# Shaping a minibinder against primosomal replication protein N

Our target was primosomal replication protein N from Spiribacter, a member of a family that helps bacteria restart DNA replication.

Here is its sequence: MSNRVELTGWLVDAAELRHSPAGVPIARGLIEHESQQTEAGALRPTRFRVGVSAAGTPLAERLTDLPVGASIRVSGYMRRSRQRTPETDPIIISVSRFERLQTTE

The site had three main parts. The target's Ser96 to Phe98 offered a strand edge for backbone pairing; its Pro21, Val24, Ile26 and Ala55 formed a nonpolar surface; and its Arg18, Arg28, Arg79 and Arg82 supplied positive charge.

We began with this 80-residue binder, an N-terminal loop followed by three helices: GNVPPDVEEAPNLSPEQVLNFLLNDIRAALLFPDPEARQAEIDEAIEVALDLAPSVSEAEIERLAEQAYDEVEEEFRRAQ

Modelled complex:
Amino acid sequence: MSNRVELTGWLVDAAELRHSPAGVPIARGLIEHESQQTEAGALRPTRFRVGVSAAGTPLAERLTDLPVGASIRVSGYMRRSRQRTPETDPIIISVSRFERLQTTE
Amino acid sequence: GNVPPDVEEAPNLSPEQVLNFLLNDIRAALLFPDPEARQAEIDEAIEVALDLAPSVSEAEIERLAEQAYDEVEEEFRRAQ
């Protein structure tokens, strides 16, 4: 069974940095994705937001350093968040890596 | 310029490293006096462990968290 995802998008808001009780950093953010997908010869516009979570140094701090609107490619796997957020989908990307993409602001 | 300078990769802890992390985090979490706050901090520790160890299954993370919890409780019990 596989659970790997790669997604491009942009940060909707600045990611939040927290620390676990023993001091391990964790960053949580929300990215928005938009693309055109082709299925059975038809174009389907796709747009949605998904939460991302990254723990550890320096990954968490680097994600938090990104400005609002930064375009990124995230890779990782999808899991259920243990955080209670009734307004949002509990499924998030657990980030294994990310890279900032060239952007024009 | 670029070098792909901002490719960052998550740590990838072994199960033994996860257990050590969980022992430390759960020990800190159990110092909270409010039971609901303690549970929230334990849940946070598990969330962090999931991100720190992408190669360790969620079931194994949960098992290690239970092991860590039992070990820390025993430490506190012996200190009484």

A script chose the substitutions, always in the best binder so far, which I'll call the incumbent. However plausible they sound, the structures and binding effects were all predicted, and none was measured.

## The second helix and the N-terminal loop

The first design was Ile46Val, in the second helix, where isoleucine had rested against the target's Arg82. We examined predicted binding, and the result was parity with the incumbent. Valine made no lasting contact, suggesting that this packing was dispensable. In a tie, the incumbent stayed.

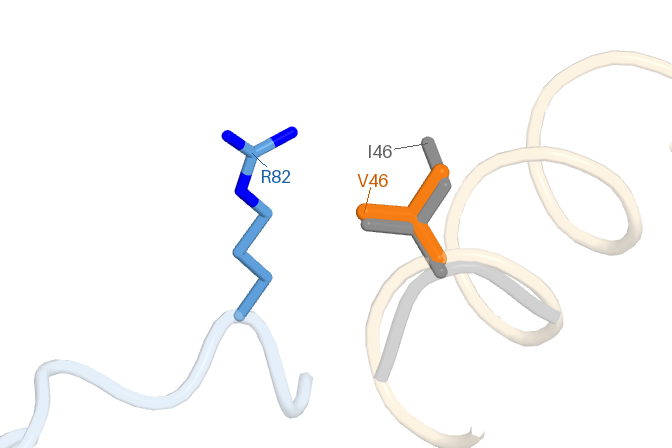
Ile46Val beside the target's Arg82, with the old side chain gray, the new one orange and the target blue. These views use one predicted model apiece and draw its polar contacts as dashes; the description keeps to bonds found in a majority of the models.

Next came Ile46Tyr/Asp51Arg. Along the helix from Ile46, Asp51 had hydrogen-bonded to the target's Ser53 and Ser94 and formed a salt bridge with its Arg79. The computed call: far worse. No reliable bound structure emerged. Placing arginine opposite arginine was a likely cause, though the bulky tyrosine could have contributed.

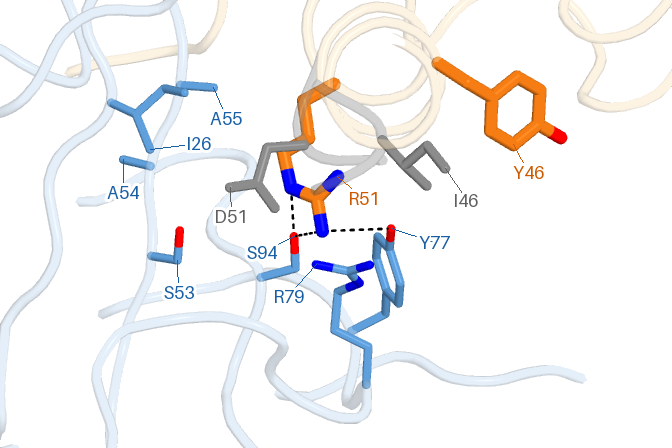
Ile46Tyr/Asp51Arg with target residues including Ser53, Tyr77, Arg79 and Ser94.

In the N-terminal loop, Asp6Gln replaced an aspartate that had paired with the target's Arg62. What it did, basically, was leave predicted binding as it was. Glutamine only grazed the target's Phe98, Glu99 and Arg100, so the salt bridge had probably been worth little.

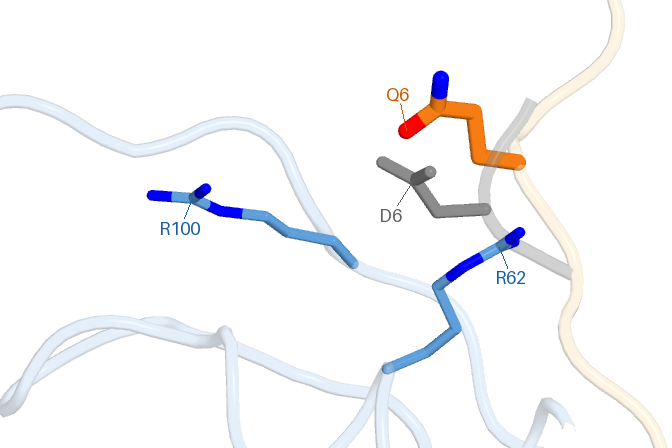
Asp6Gln with the target's Arg62 and Arg100.

Asp6Phe/Val48Glu changed that same aspartate and a second-helix valine that had sat on the target's Val24 and Ile26. Introduced into this binder, the pair was a large setback for predicted binding. The binder could not be placed with confidence. I suspect the cost of burying a charge against nonpolar side chains, but glutamate was not tested alone.

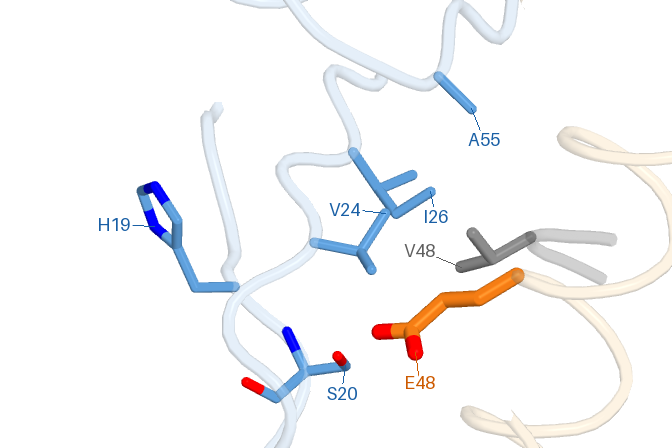
Val48Glu with target residues including Ser20, Val24 and Ile26.

Then came Asp6Gly/Glu8Val/Asn20Glu/Leu23Lys. Both loop acids had formed salt bridges with the target's Arg62, and Glu8 had also packed against the target's Phe98 and bonded to its backbone. The two first-helix residues had no stable contacts. We examined modelled binding, and the result was a gain, making this the incumbent.

Val8 kept the backbone bond and nestled among the target's Pro58, Leu59, Arg62 and Phe98, while the binder's Pro11 met the target's Gly56. Some helix packing was lost. A compact, strand-favoring hydrophobe plausibly suited that pocket, although the four substitutions shared the credit.

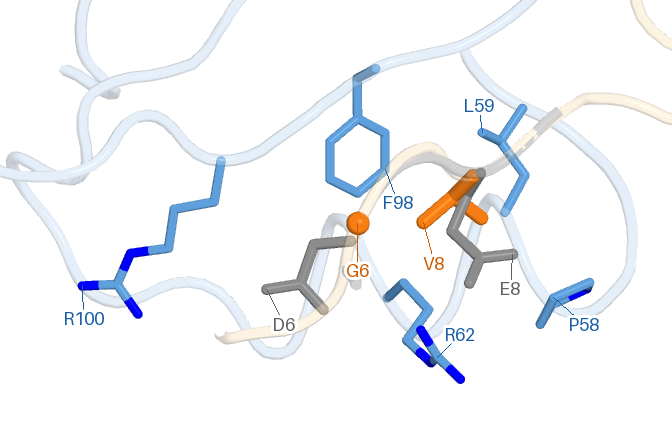
Asp6Gly/Glu8Val with the target's Pro58, Leu59, Arg62, Phe98 and Arg100.

## The strand edge and the acidic face

Val8Tyr/Ala10Lys/Leu50Arg/Glu62Asn changed that pocket valine and three other contacts. Ala10 had paired backbones with the target's Ser96, Leu50 had touched its Tyr77 and Arg79, and the third helix's Glu62 had bridged to its Arg82. The predicted call: far worse. Without a trustworthy complex, I can only suggest crowding in the pocket and too much positive charge facing a basic surface.

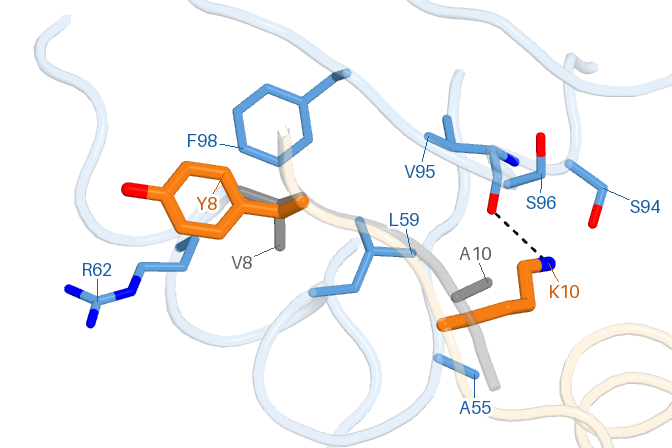
Val8Tyr/Ala10Lys with target residues including Leu59, Arg62, Ser96 and Phe98.

Consider Glu47Gln/Val48Arg. Glu47 had formed a salt bridge with the target's Arg79 and hydrogen bonds along its Ser81 to Gln83 loop, while Val48 had touched its Ile26. What the pair did, basically, was sharply reduce predicted binding. No convincing arrangement was found. Removing an acid while adding a base probably spoiled the charge match.

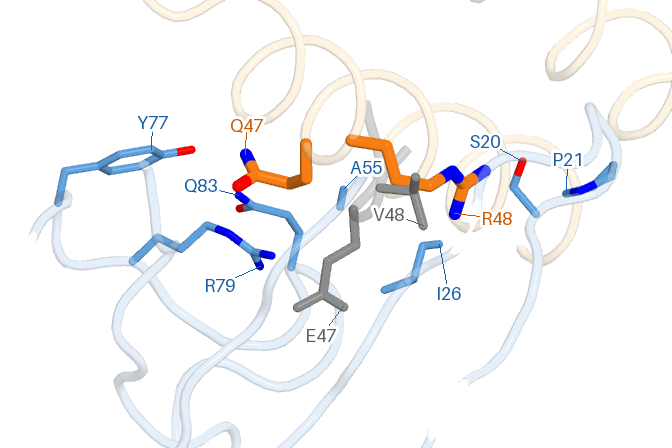
Glu47Gln/Val48Arg with target residues including Ile26, Arg79 and Gln83.

Ser14Asn altered a loop serine with no lasting hold on the target. Introduced into this binder, it was neutral for predicted binding. Asparagine found no partner either, as one might expect away from the interface.

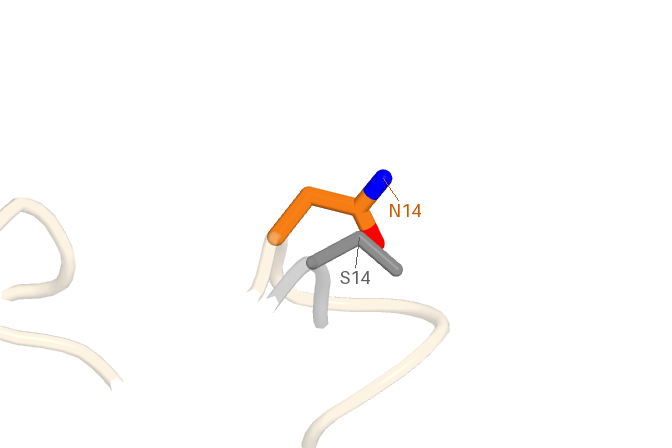
Ser14Asn, with no target residue near enough to draw.

Val8Ile/Glu9Arg changed the pocket valine and its neighbor, which had lain against the target's Arg97. We examined predicted binding, and the result was a loss relative to the incumbent. Isoleucine kept valine's contacts, but Arg9 brought positive charge close to the target's Arg97. Repulsion seemed the likelier explanation, though neither substitution was isolated.

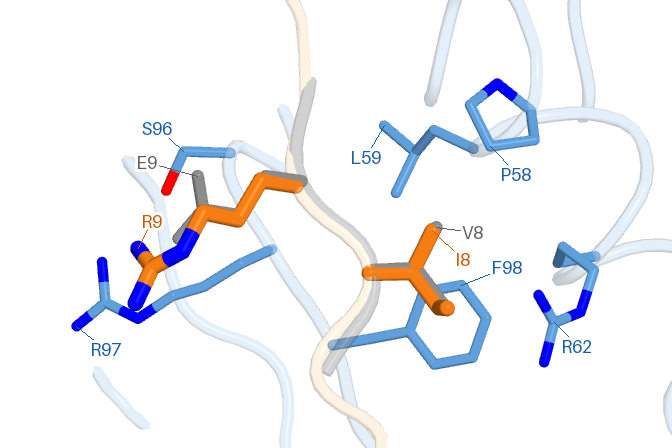
Val8Ile/Glu9Arg with target residues including Leu59, Arg97 and Phe98.

## The rim of the interface

Val3Leu/Ile42Leu involved the N-terminal loop and second helix, at positions lacking persistent target contacts. The computed call: better, and we had a new incumbent. Leu3 just brushed the target's Arg97, and Leu42 had no regular partner. Elsewhere, the binder's Glu41 regained packing against the target's Pro21, while the binder's Glu47 lost some against the target's Arg79. These shifts did not clearly explain the gain.

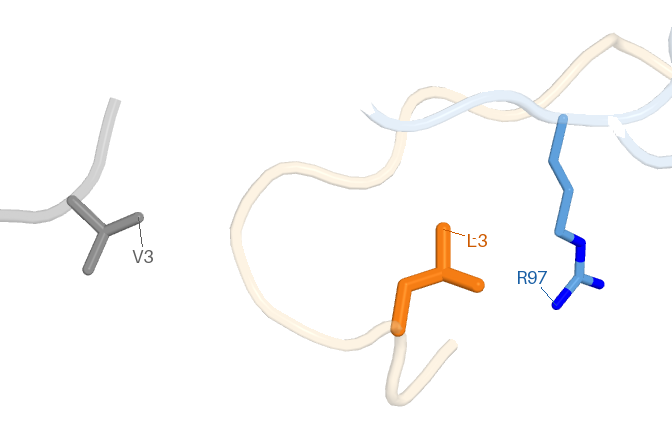
Val3Leu near the target's Arg97, with the old binder laid onto the new pose.

Ser14Asn then came up again, with the serine still making no stable contact. What it did, basically, was leave expected binding unchanged. Asparagine again stayed off the interface.

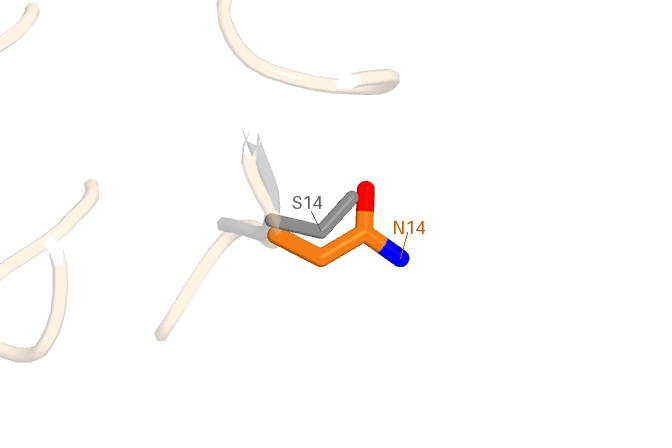
Ser14Asn in this background, with no target residue close enough to show.

Ala29Val enlarged a first-helix residue that had only skimmed the target's Pro21. Introduced here, it was a neutral change for modelled binding. Valine did pack against that proline, but the added contact apparently bought little.

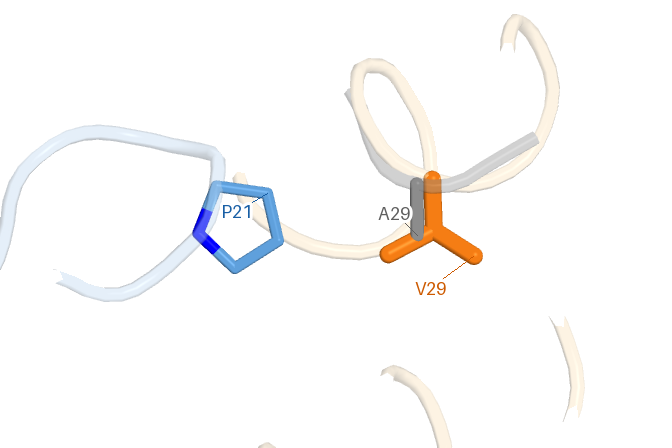
Ala29Val beside the target's Pro21.

## Around the target's arginines

Glu47Asp shortened the acid that had bridged to the target's Arg79 and both packed against its Arg82 and bonded to that residue's backbone. We examined predicted binding, and the result was a gain over the incumbent, so the substitution was carried forward.

Asp47 kept those interactions, added a salt bridge to the target's Arg28, and hydrogen-bonded through its own backbone to the target's Arg79. Notice that the charge had not changed. The shorter side chain probably positioned it better between the arginines.

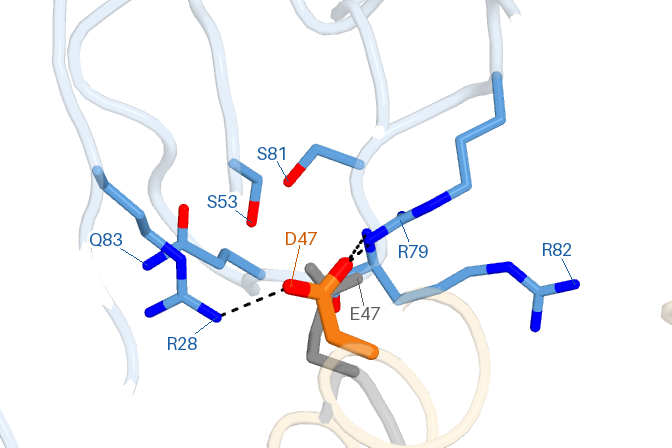
Glu47Asp with target residues including Arg28, Arg79 and Arg82.

Leu30Gly removed a side chain just after the first helix that had no settled target contact. The predicted call: better, and this became the incumbent. Glycine had no partner either, but the binder's Ala29 now packed against the target's Pro21. The binder's Asp43 also switched its salt bridge from the target's Arg84 to Arg82, and some packing elsewhere disappeared. Perhaps glycine's backbone freedom let the helices settle differently.

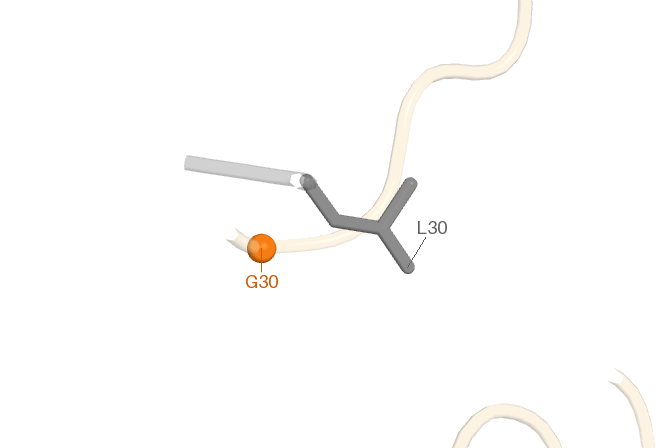
Leu30Gly, with no target residue within drawing range.

## The N-terminal loop and the polar contacts

Gly1Gln added a side chain at the binder's tip, which had not engaged the target. What it did, basically, was leave predicted binding where it stood. Glutamine remained unengaged too, presumably too remote to matter.

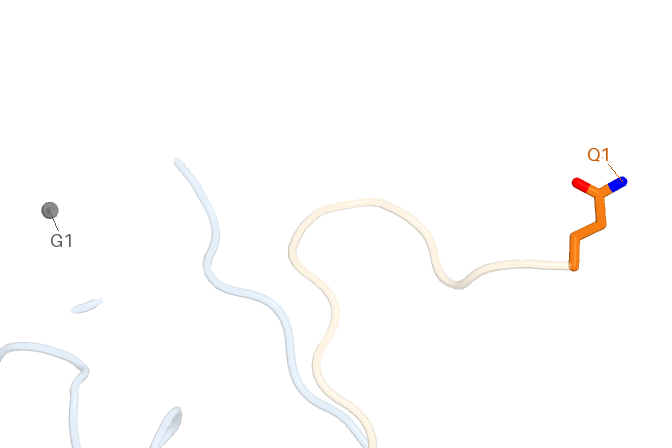
Gly1Gln, with the old binder laid onto the new pose and no target residue close enough to draw.

Now take Ala10Arg/Asp25Pro/Asp47Asn/Leu50Asp. Ala10 had paired with the target's Ser96, and Asp25 had hydrogen-bonded to its Ser20 and Ala22. Asp47 had bridged the target's Arg28 and Arg79, and Leu50 had contacted its Tyr77 and Arg79. Introduced together, these were a severe setback for predicted binding. No dependable complex resulted. Proline may have disrupted the first helix, and asparagine could not form salt bridges, but the blame could not be apportioned.

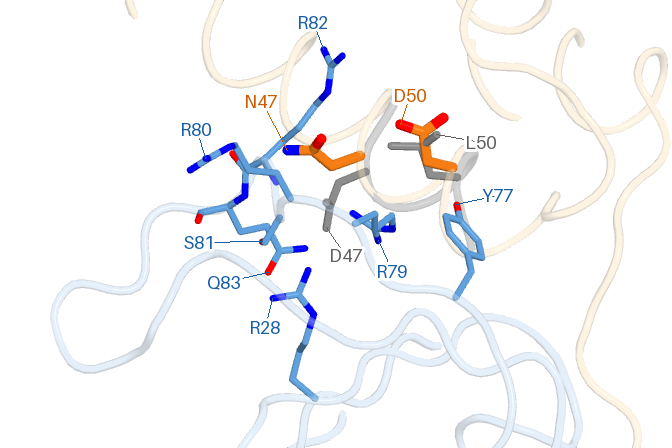
Asp47Asn/Leu50Asp laid onto the earlier design's pose, with target residues including Arg28, Tyr77, Arg79 and Arg82.

Asp51Pro changed only the aspartate that had linked the target's Ser53, Ser94 and Arg79. We examined computed binding, and the result was a large loss. Proline retained just the packing against the target's Ala55, and the binder's Asp47 traded the target's Arg28 for Arg18. Losing the polar network probably hurt, and proline may also have strained the helix.

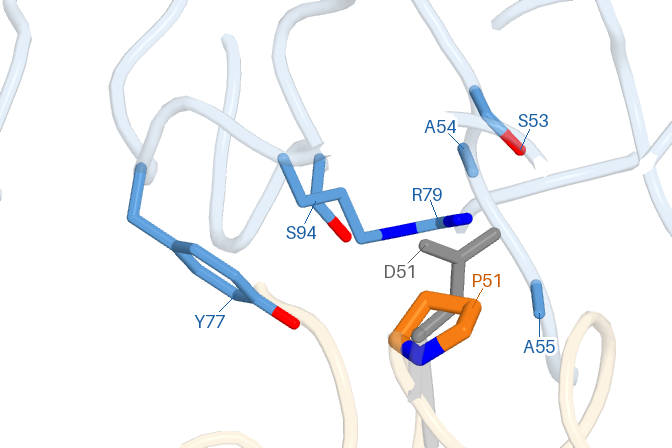
Asp51Pro with target residues including Ser53, Ala55, Arg79 and Ser94.

Pro11His replaced a loop proline in light contact with the target's Ala55 and Gly56. The modelled call: worse. Histidine packed against the target's Gly56 and bonded to its Thr57 backbone, while the binder's Asp43 lost packing against the target's Arg82. Proline's stiffness may have been worth more than the new contacts.

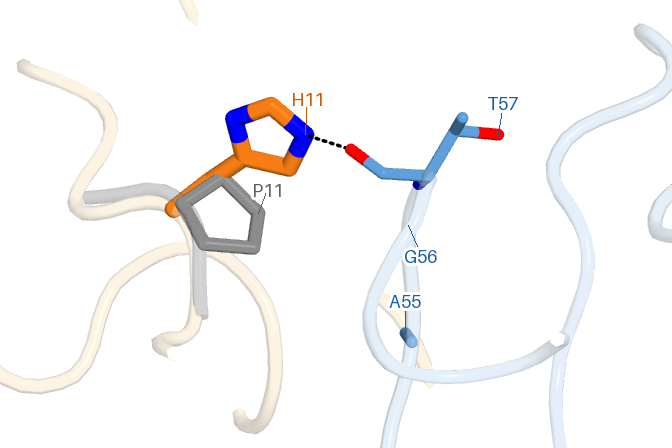
Pro11His with the target's Ala55, Gly56 and Thr57.

## The whole interface

The best design carried Val3Leu/Asp6Gly/Glu8Val/Asn20Glu/Leu23Lys/Leu30Gly/Ile42Leu/Glu47Asp. It was predicted to bind far better than the starting binder, with a confidently modelled interface.

Here is its sequence: GNLPPGVVEAPNLSPEQVLEFLKNDIRAAGLFPDPEARQAELDEAIDVALDLAPSVSEAEIERLAEQAYDEVEEEFRRAQ

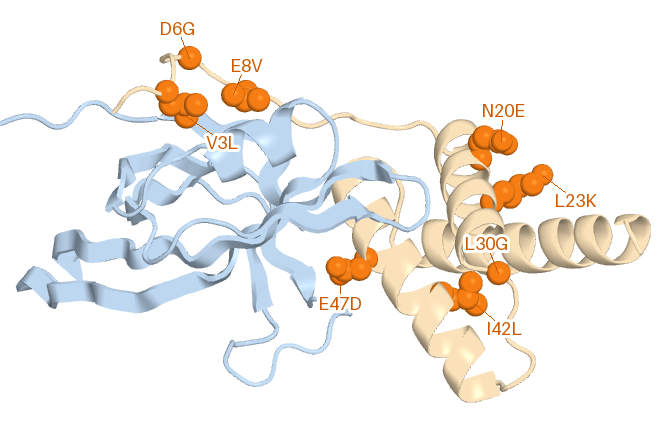
The final complex, with the target pale blue, the binder pale orange and side chains that differ from the start as orange spheres.

So what did this target want? The predictions favored a loop pairing its backbone, at binder positions 8 and 10, with the target's Phe98 and Ser96. The best design had a compact hydrophobe at position 8, and proline was preferred to histidine at 11. Away from direct contact, glycine was preferred to leucine at 30.

They also favored an acidic helical face, with Asp47 between the target's Arg28 and Arg79, and Asp51 reaching the target's Ser53, Ser94 and Arg79. The binder's Asp43, Glu58 and Glu62 surrounded the target's Arg82. Alongside, the binder's nonpolar Phe21, Val48 and Leu52 covered the target's Val24, Ile26 and Ala55, and the binder's Asp25 held the target's Ser20 loop, though these supporting contacts were never tested singly.

The predictions argued against positive charge at binder positions 9, 10, 50 and 51, either charge at 48, and proline in the contacting helices. Apart from Asp51Pro, those warnings came from combined substitutions and remain inferences. Overall, the predictions favored short acids facing the arginines, hydrophobes over the nonpolar patches, and undisturbed backbone pairing along the strand edge.